Reshaping a nanobody against S23 ribosomal protein

A glutamate juts from a helix of the target, an S23 ribosomal protein from the Microgenomates group, and all three binding loops of the starting nanobody gather around it. The structures here, like every effect on binding, come from a predictive model and not from an experiment.

Target sequence: MPGNRGIWICLKRSYNSHAIGIQWAYNCYAMVNRYEDLEIYQISVEIAVEVYKLTKKFPRQEIYGITDQLKRAVTSIGANIAEGFGRFYYKDKLVFFYHSRGSLFEVKHFLEIAFRMGYITEEEKNNLFVKLNNLSVKLNNFISSIGKQ

Starting nanobody: QVQLQQSGGGLVQAGGSLRLSCAASGRTSDIDRMGWFRQAPGKEREFVGGIRWSFGTTTYADSVRGRFTISRDDAKATVYLQMNSLKPEDTAVYYCATGDLGLVFSFEEAYDIWGQGTQVTVSS

Modelled complex:
């Protein structure tokens, strides 16, 4: 396919009409040319680094268990954002952005297990949950804002 | 919702320093990030730098990297722009801004709450 193609950011805006209630309009206002410039990508990397540091204290018996699973899930958040960005067709992009969202929930699952196993404190879990929930909201907003091609 | 009140600014000689403040009031627990922009006479508004609130991560435009530093005071819900080694080309009205869409720091369209602006003038 020719040329560098970014993702248009579009806001679905509501407006009111006395005859039919709330209606929706779609306004595209900016183009993102590099996935590295997306805050959802930057945040996903920041969270992944925190999780990697956190797993350093996990028991060695978990190297191929929850440590491996948690690292795979948390790195997949950003990897799927990058892959979705690189896909040409809108429907292909969405598959990967939804996979990123799925991986985000997997991270929460494994952090809960790590907490129940005593590998992390409740404070450590909750700190990451706040960051993951923030990322989840931003990811949902991003998915809703992508211009259909 | 959130209101932004700026302070600082003024006239300074080239090579000097200034610190701008941007104090948030209202629902400050909703602050996700803060961006700094500037607009010189006859030019379009440009991104200067920003801070991601929960992570403390900062980013800067190339033109100010190494000279400007963004910091925050969580207790006061206030962001500071420390401007060092000022040049005449830094003369502009400086704006702080916030928004919850958070797509790219440099996209001013993603910021929906803006401070009133403060003039910085750097004399040669």

Numbering runs sequentially along each chain, without an antibody scheme. The glutamate is the target's Glu39. Each variant is compared with the template, the best design so far, and substitutions are always in the nanobody.

The first variant changes aspartate 32 to leucine and arginine 33 to threonine in CDR1. Asp32 forms a salt bridge with the target's Lys138, and Arg33 forms one with its Glu39. Predicted binding is far weaker, and the model finds no reliable placement. Removing both charge pairs is a plausible cause.

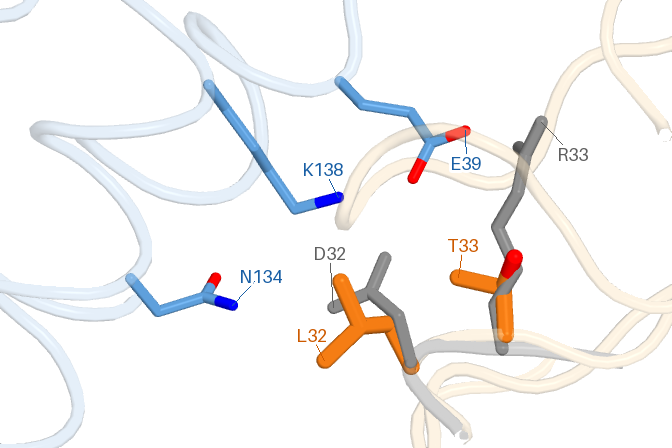
Aspartate 32 to leucine and arginine 33 to threonine, overlaid on the template pose near target Glu39 and Lys138, with old side chains gray, new ones orange and target residues blue. The close-ups each come from a single predicted structure, whose polar contacts are dashed; a bond that most other predictions lack is treated as absent in the text.

Next come arginine 52 to serine in CDR2, with glycine 102 to glutamine and leucine 103 to isoleucine in CDR3. Arg52 pairs with the target's Glu39 and Glu46, Gly102 grazes its Glu39 and Lys138, and Leu103 rests on its Ile9 and Phe142. The variant ranks far lower, with an uncertain pose. Serine cannot replace arginine's salt bridges, though any of the substitutions could contribute.

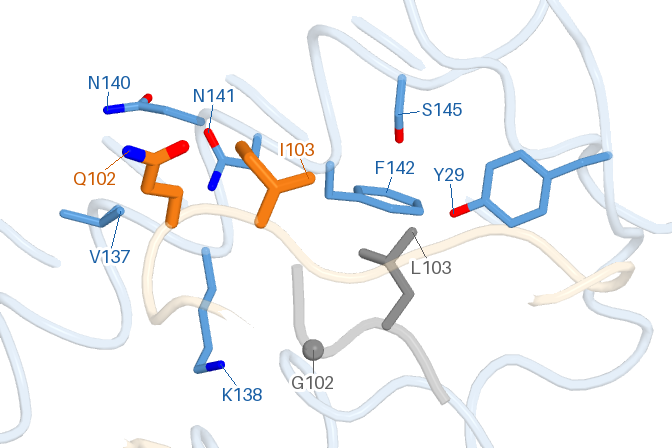
Leucine 103 to isoleucine and glycine 102 to glutamine, overlaid on the template pose near target Lys138 and Phe142.

Another variant combines leucine 101 to serine, glycine 102 to serine and phenylalanine 105 to isoleucine in CDR3. Leu101 and Gly102 only brush the target, while Phe105 lies against its Glu39. It is predicted to bind much worse, and no dependable complex emerges. So little contact hardly explains this; the loop's shape may be disturbed.

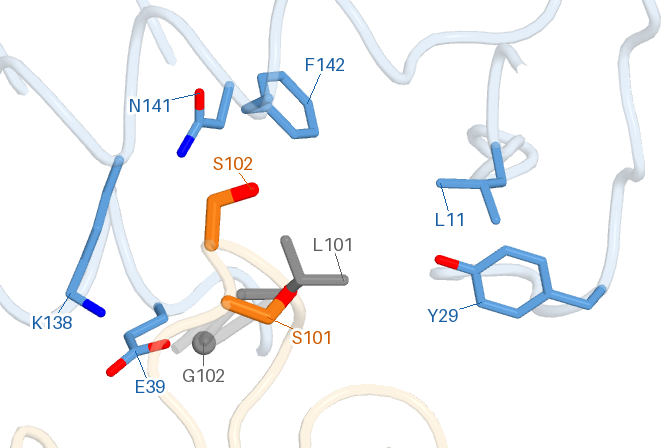
Glycine 102 to serine and leucine 101 to serine, near target Glu39, Lys138 and Asn141.

Aspartate 32 to leucine is now paired with phenylalanine 55 to leucine. Asp32 pairs with the target's Lys138, and Phe55 in CDR2 covers its Ile43, Glu46, Ile47 and Lys131. The design ranks far lower and cannot be placed with confidence. The lost charge, the smaller hydrophobic surface or both may be responsible.

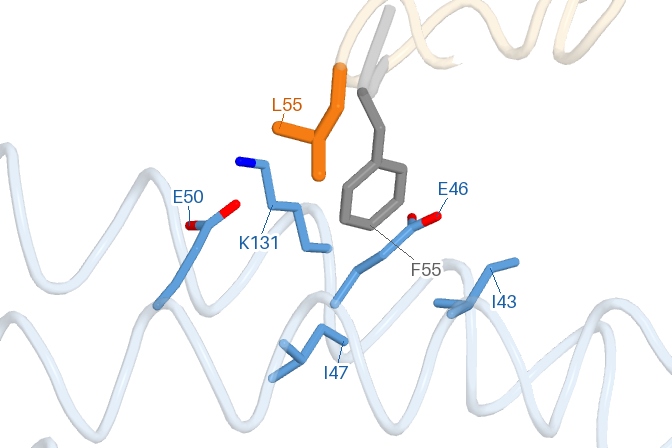
Phenylalanine 55 to leucine, overlaid on the template pose near target Ile43, Ile47 and Lys131.

Phenylalanine 105 to valine replaces the ring beside the target's Glu39. Predicted binding is about the same, and the template is kept. The pose shifts: Val105 meets the target's Ile9 and Tyr29 and forms a backbone hydrogen bond with Glu39, while the nanobody's Leu103 loses its own. Gains and losses appear to cancel.

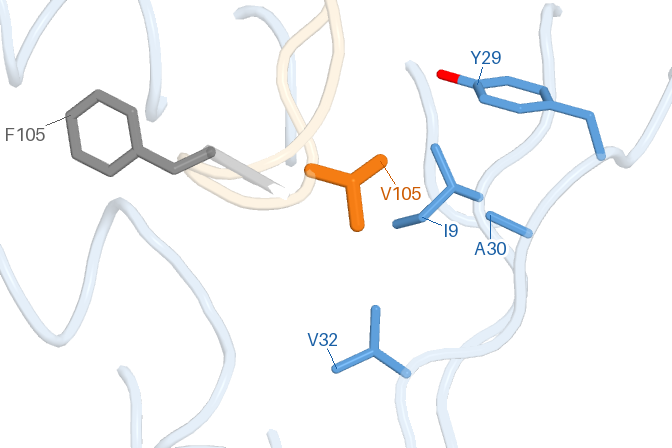
Phenylalanine 105 to valine near target Ile9 and Tyr29, with the old nanobody overlaid on the new pose.

The next variant carries aspartate 100 to serine and leucine 103 to phenylalanine. Asp100 in CDR3 scarcely reaches the target's Lys138; Leu103 contacts its Ile9 and Phe142 and bonds backbone to backbone with Glu39. The modelled interface improves, and this becomes the template. Ser100 gains a backbone hydrogen bond to Lys138, and Phe103 keeps the leucine's contacts while extending to the target's Asn141 and Ser145. The ring probably fills this patch more fully, but the two substitutions cannot be credited separately.

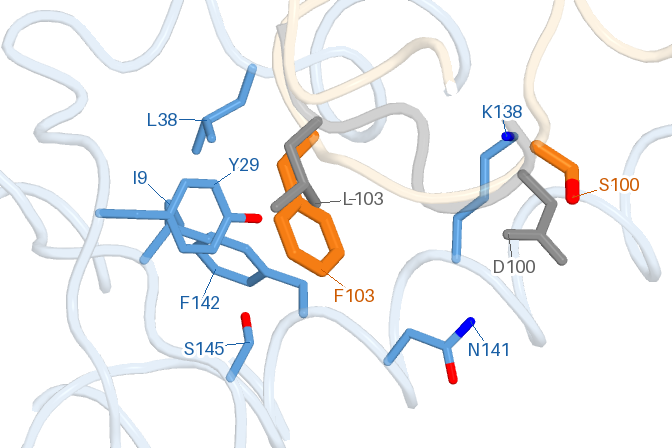
Leucine 103 to phenylalanine and aspartate 100 to serine, near target Ile9, Lys138, Phe142 and Ser145.

Threonine 57 to leucine, leucine 101 to aspartate and phenylalanine 107 to arginine arrive together. Thr57 in CDR2 hydrogen-bonds to the target's Glu46, Leu101 skims its Asn141, and Phe107 in CDR3 leans on Ala30 in a target strand. The variant ranks higher and is carried forward. Arg107 hydrogen-bonds to the backbone of the target's Met31, Asp101 settles against Lys138 despite the nearby negative Glu39, and Leu57 touches Glu46 without a hydrogen bond. The new contacts seem to outweigh the losses, which include the salt bridge from the nanobody's Arg52 to Glu46.

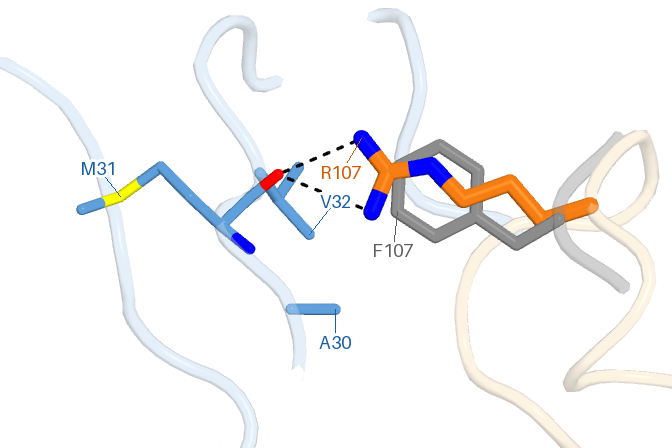
Phenylalanine 107 to arginine, beside target Ala30, Met31 and Val32.

Phenylalanine 55 to asparagine and phenylalanine 105 to asparagine follow. Phe55 now spans the target's Ile43, Ile47, Lys131 and Asn134, and Phe105 sits on its Glu39. The modelled interface deteriorates sharply, leaving no trustworthy pose. Small polar amides are probably poor replacements for these rings, particularly over the isoleucines.

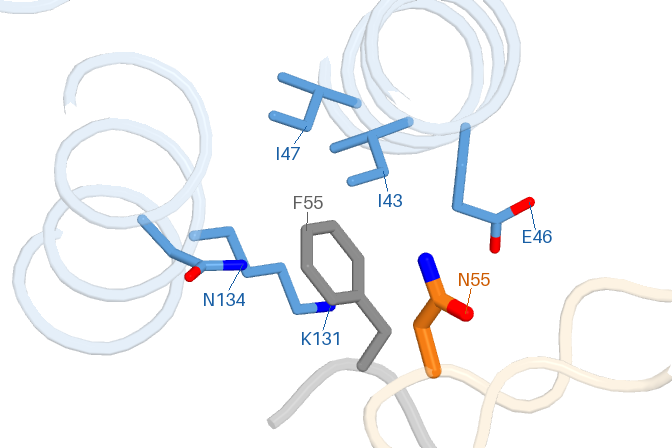
Phenylalanine 55 to asparagine, near target Ile43, Ile47, Lys131 and Asn134.

In CDR2, serine 54 to proline accompanies phenylalanine 55 to tyrosine. Ser54 lightly touches the target's Val130, Lys131 and Asn134, next to the patch under Phe55. This design is predicted to bind much worse. Pro54 presses against those same residues and Tyr55 hydrogen-bonds to Asn134, but contact with the target's Ile47 disappears, as does a hydrogen bond from the nanobody's Asp32 to Asn134. The rigid proline or the added hydroxyl may unseat the loop.

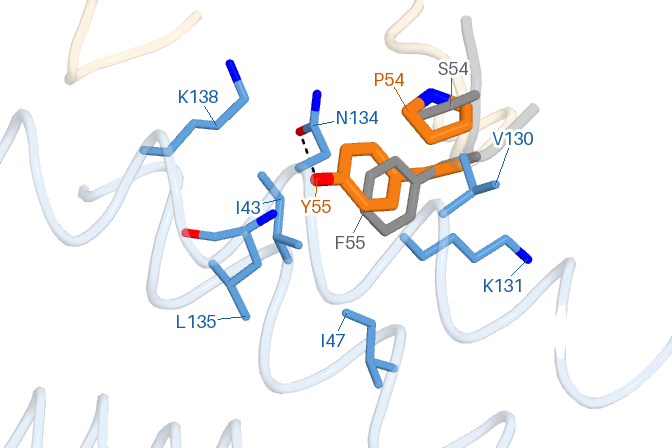
Phenylalanine 55 to tyrosine and serine 54 to proline, near target Ile47, Val130, Lys131 and Asn134.

Phenylalanine 103 to histidine alters the ring that lies among the target's Ile9, Asn141, Phe142 and Ser145. Predicted binding is stronger, and the variant takes over as template. His103 preserves those contacts and the backbone bond to Glu39, and adds a hydrogen bond to Ser145. A ring with polar nitrogens appears well suited to a patch that is partly hydrophobic and partly polar.

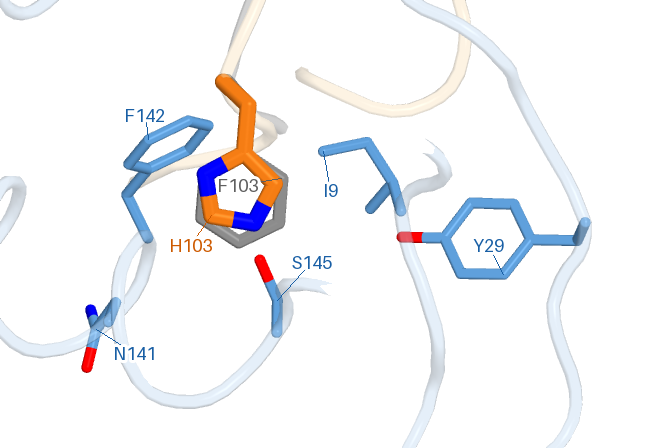
Phenylalanine 103 to histidine, among target Ile9, Asn141, Phe142 and Ser145.

Arginine 107 to histidine changes the residue bonded to the backbone of the target's Met31. The variant ranks lower. His107 makes no consistent contact, probably because it is too short to reach the strand, which suggests that the arginine's hydrogen bond is useful.

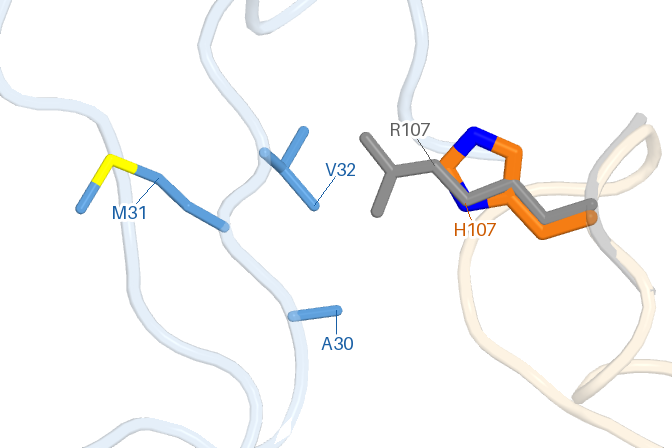
Arginine 107 to histidine, beside target Ala30, Met31 and Val32.

Leucine 57 to valine shortens the side chain resting on the target's Glu46. The ranking is essentially unchanged, so Leu57 stays. Val57 still touches Glu46, and the nanobody's Arg52 regains its salt bridge there while losing some packing against Glu39. This position seems to tolerate either size.

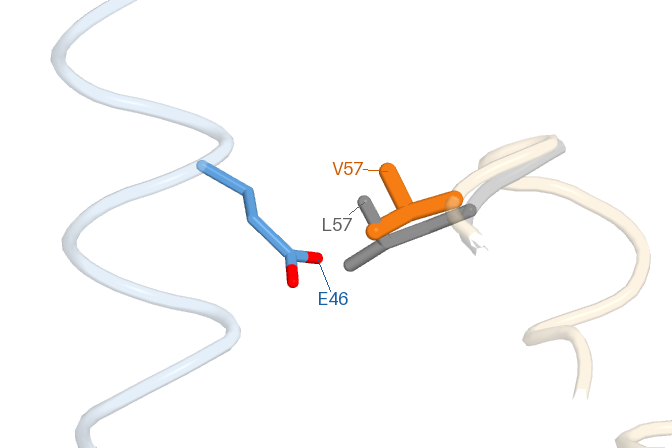
Leucine 57 to valine, next to target Glu46.

Arginine 33 to aspartate reverses a charge that pairs with the target's Glu39 but also lies near its positive Lys138. Predicted binding is far weaker, with no settled pose. Aspartate would lose the salt bridge and repel Glu39, and any attraction to Lys138 apparently fails to compensate.

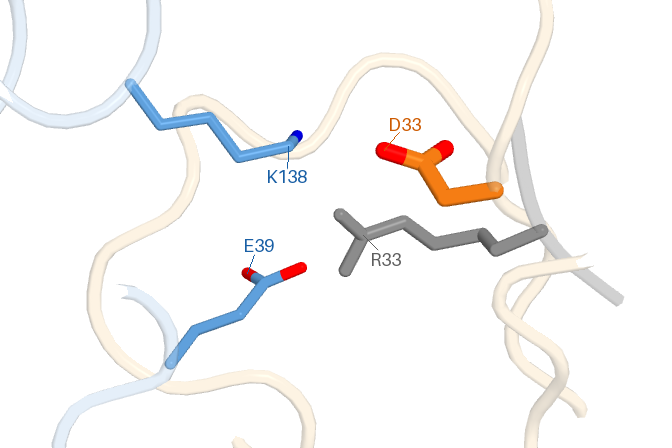
Arginine 33 to aspartate, near target Glu39 and Lys138.

Arginine 52 to alanine is combined with phenylalanine 105 to tyrosine. Both original residues contact the target's Glu39, Arg52 through a salt bridge, and Arg52 also hydrogen-bonds to its Gln42. The design ranks far lower, and the model cannot dock it reliably. Alanine can make neither polar interaction, although the tyrosine may share the blame.

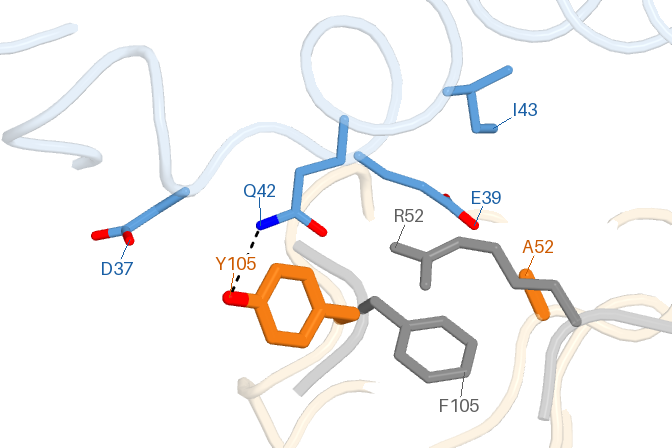
Arginine 52 to alanine and phenylalanine 105 to tyrosine, near target Glu39 and Gln42.

Phenylalanine 105 to tyrosine alone adds a hydroxyl to the ring against the target's Glu39. It is predicted to bind worse. Tyr105 keeps that contact without gaining a hydrogen bond, and the nanobody's Asp101 stops packing against the target's Lys138, perhaps because the loop adjusts. The drop is smaller than in the previous variant, implying that losing Arg52 carries its own cost.

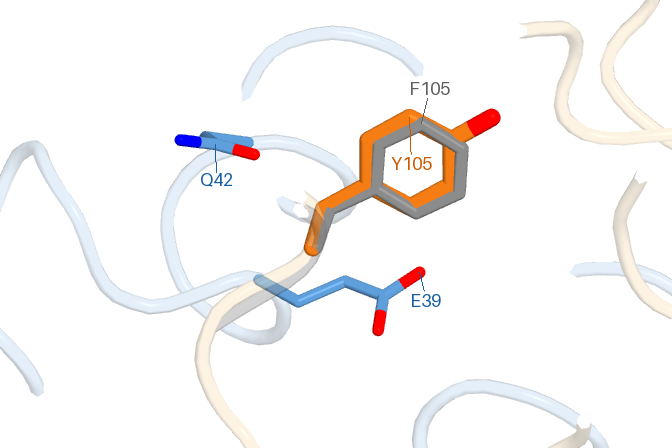
Phenylalanine 105 to tyrosine, beside target Glu39 and Gln42.

A further variant brings arginine 33 to tyrosine, arginine 52 to leucine and aspartate 101 to glycine. Both arginines pair with the target's Glu39, while Asp101 touches its Lys138 and hydrogen-bonds to its Asn141. The modelled interface deteriorates badly. Tyr33 finds no stable partner, Leu52 rests on the target's Ile43, and Gly101 only grazes its Leu11. Hydrophobic contact seems unable to replace the lost polar network.

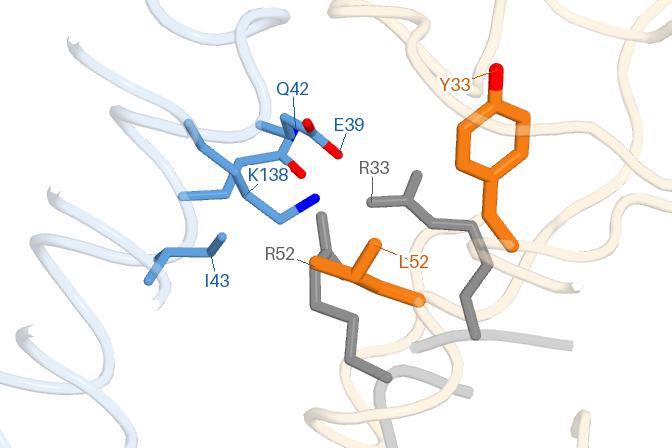
Arginine 52 to leucine and arginine 33 to tyrosine, near target Glu39, Gln42 and Ile43.

Arginine 33 to lysine, arginine 52 to lysine and phenylalanine 55 to glutamine affect the salt bridges to the target's Glu39 and the ring over its Ile43 and Ile47. The variant ranks far lower and lacks a credible pose. Keeping the positive charges is not enough here: lysine may miss arginine's hydrogen-bonding geometry, or the missing ring may account for the drop.

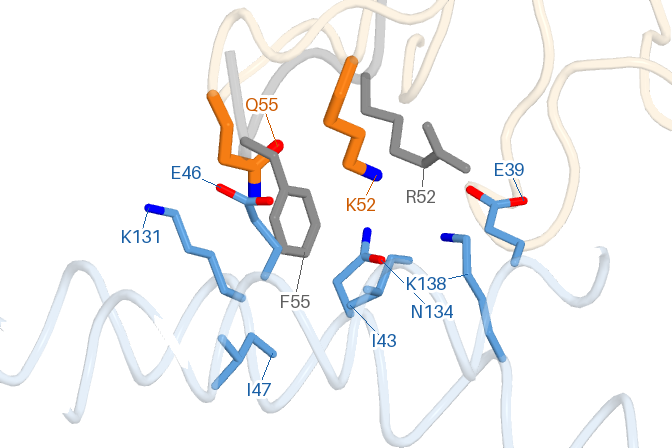
Phenylalanine 55 to glutamine and arginine 52 to lysine, overlaid on the template pose near target Glu39, Ile43 and Ile47.

Arginine 33 to asparagine is joined by histidine 103 to methionine and phenylalanine 105 to arginine. All three original residues touch the target's Glu39, and His103 also hydrogen-bonds to its Ser145. Predicted binding is much weaker, and the placement is unresolved. An arginine at 105 apparently cannot make up for the lost salt bridge and rings.

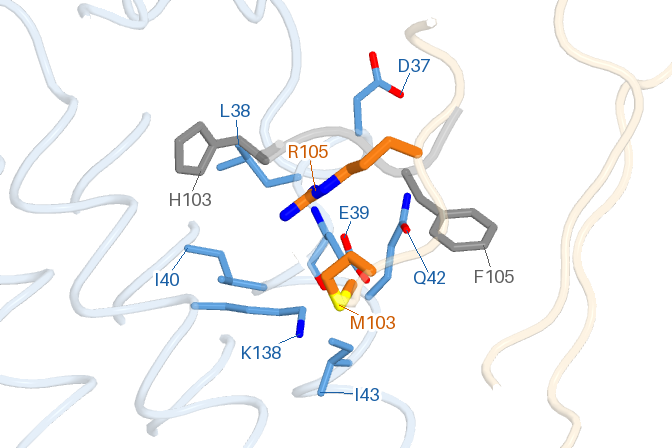
Histidine 103 to methionine and phenylalanine 105 to arginine, overlaid on the template pose near target Asp37, Glu39 and Lys138.

The best design overall is the template that gained His103. It differs from the start by Leu57, Ser100, Asp101, His103 and Arg107, ranks far higher, and has a confidently modelled interface.

Final nanobody: QVQLQQSGGGLVQAGGSLRLSCAASGRTSDIDRMGWFRQAPGKEREFVGGIRWSFGLTTYADSVRGRFTISRDDAKATVYLQMNSLKPEDTAVYYCATGSDGHVFSREEAYDIWGQGTQVTVSS

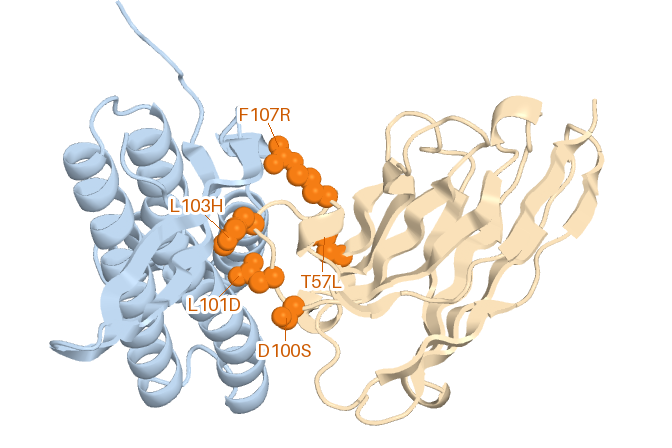
The final complex, with the target pale blue, the nanobody pale orange and side chains that differ from the start as orange spheres.

For this target, the predictions favor a binder that surrounds Glu39, with arginines at nanobody positions 33 and 52 and a backbone hydrogen bond from position 103. They favor histidine at 103, packing against the target's Ile9 and Phe142 while bonding to Ser145, and a long hydrogen-bond donor such as arginine at 107 to reach the target's Met31 backbone. The best design also keeps Phe55 over the target's Ile43 and Ile47, and Asp32, Ser100 and Asp101 around its Lys138, though none of these is tested alone. Nanobody position 57 accepts leucine or valine, and 105 keeps phenylalanine, with valine tolerated in the starting design. The predictions argue against a negative charge at 33, tyrosine at 105, a shorter reach at 107, and combinations that remove Arg33, Arg52 or Phe55.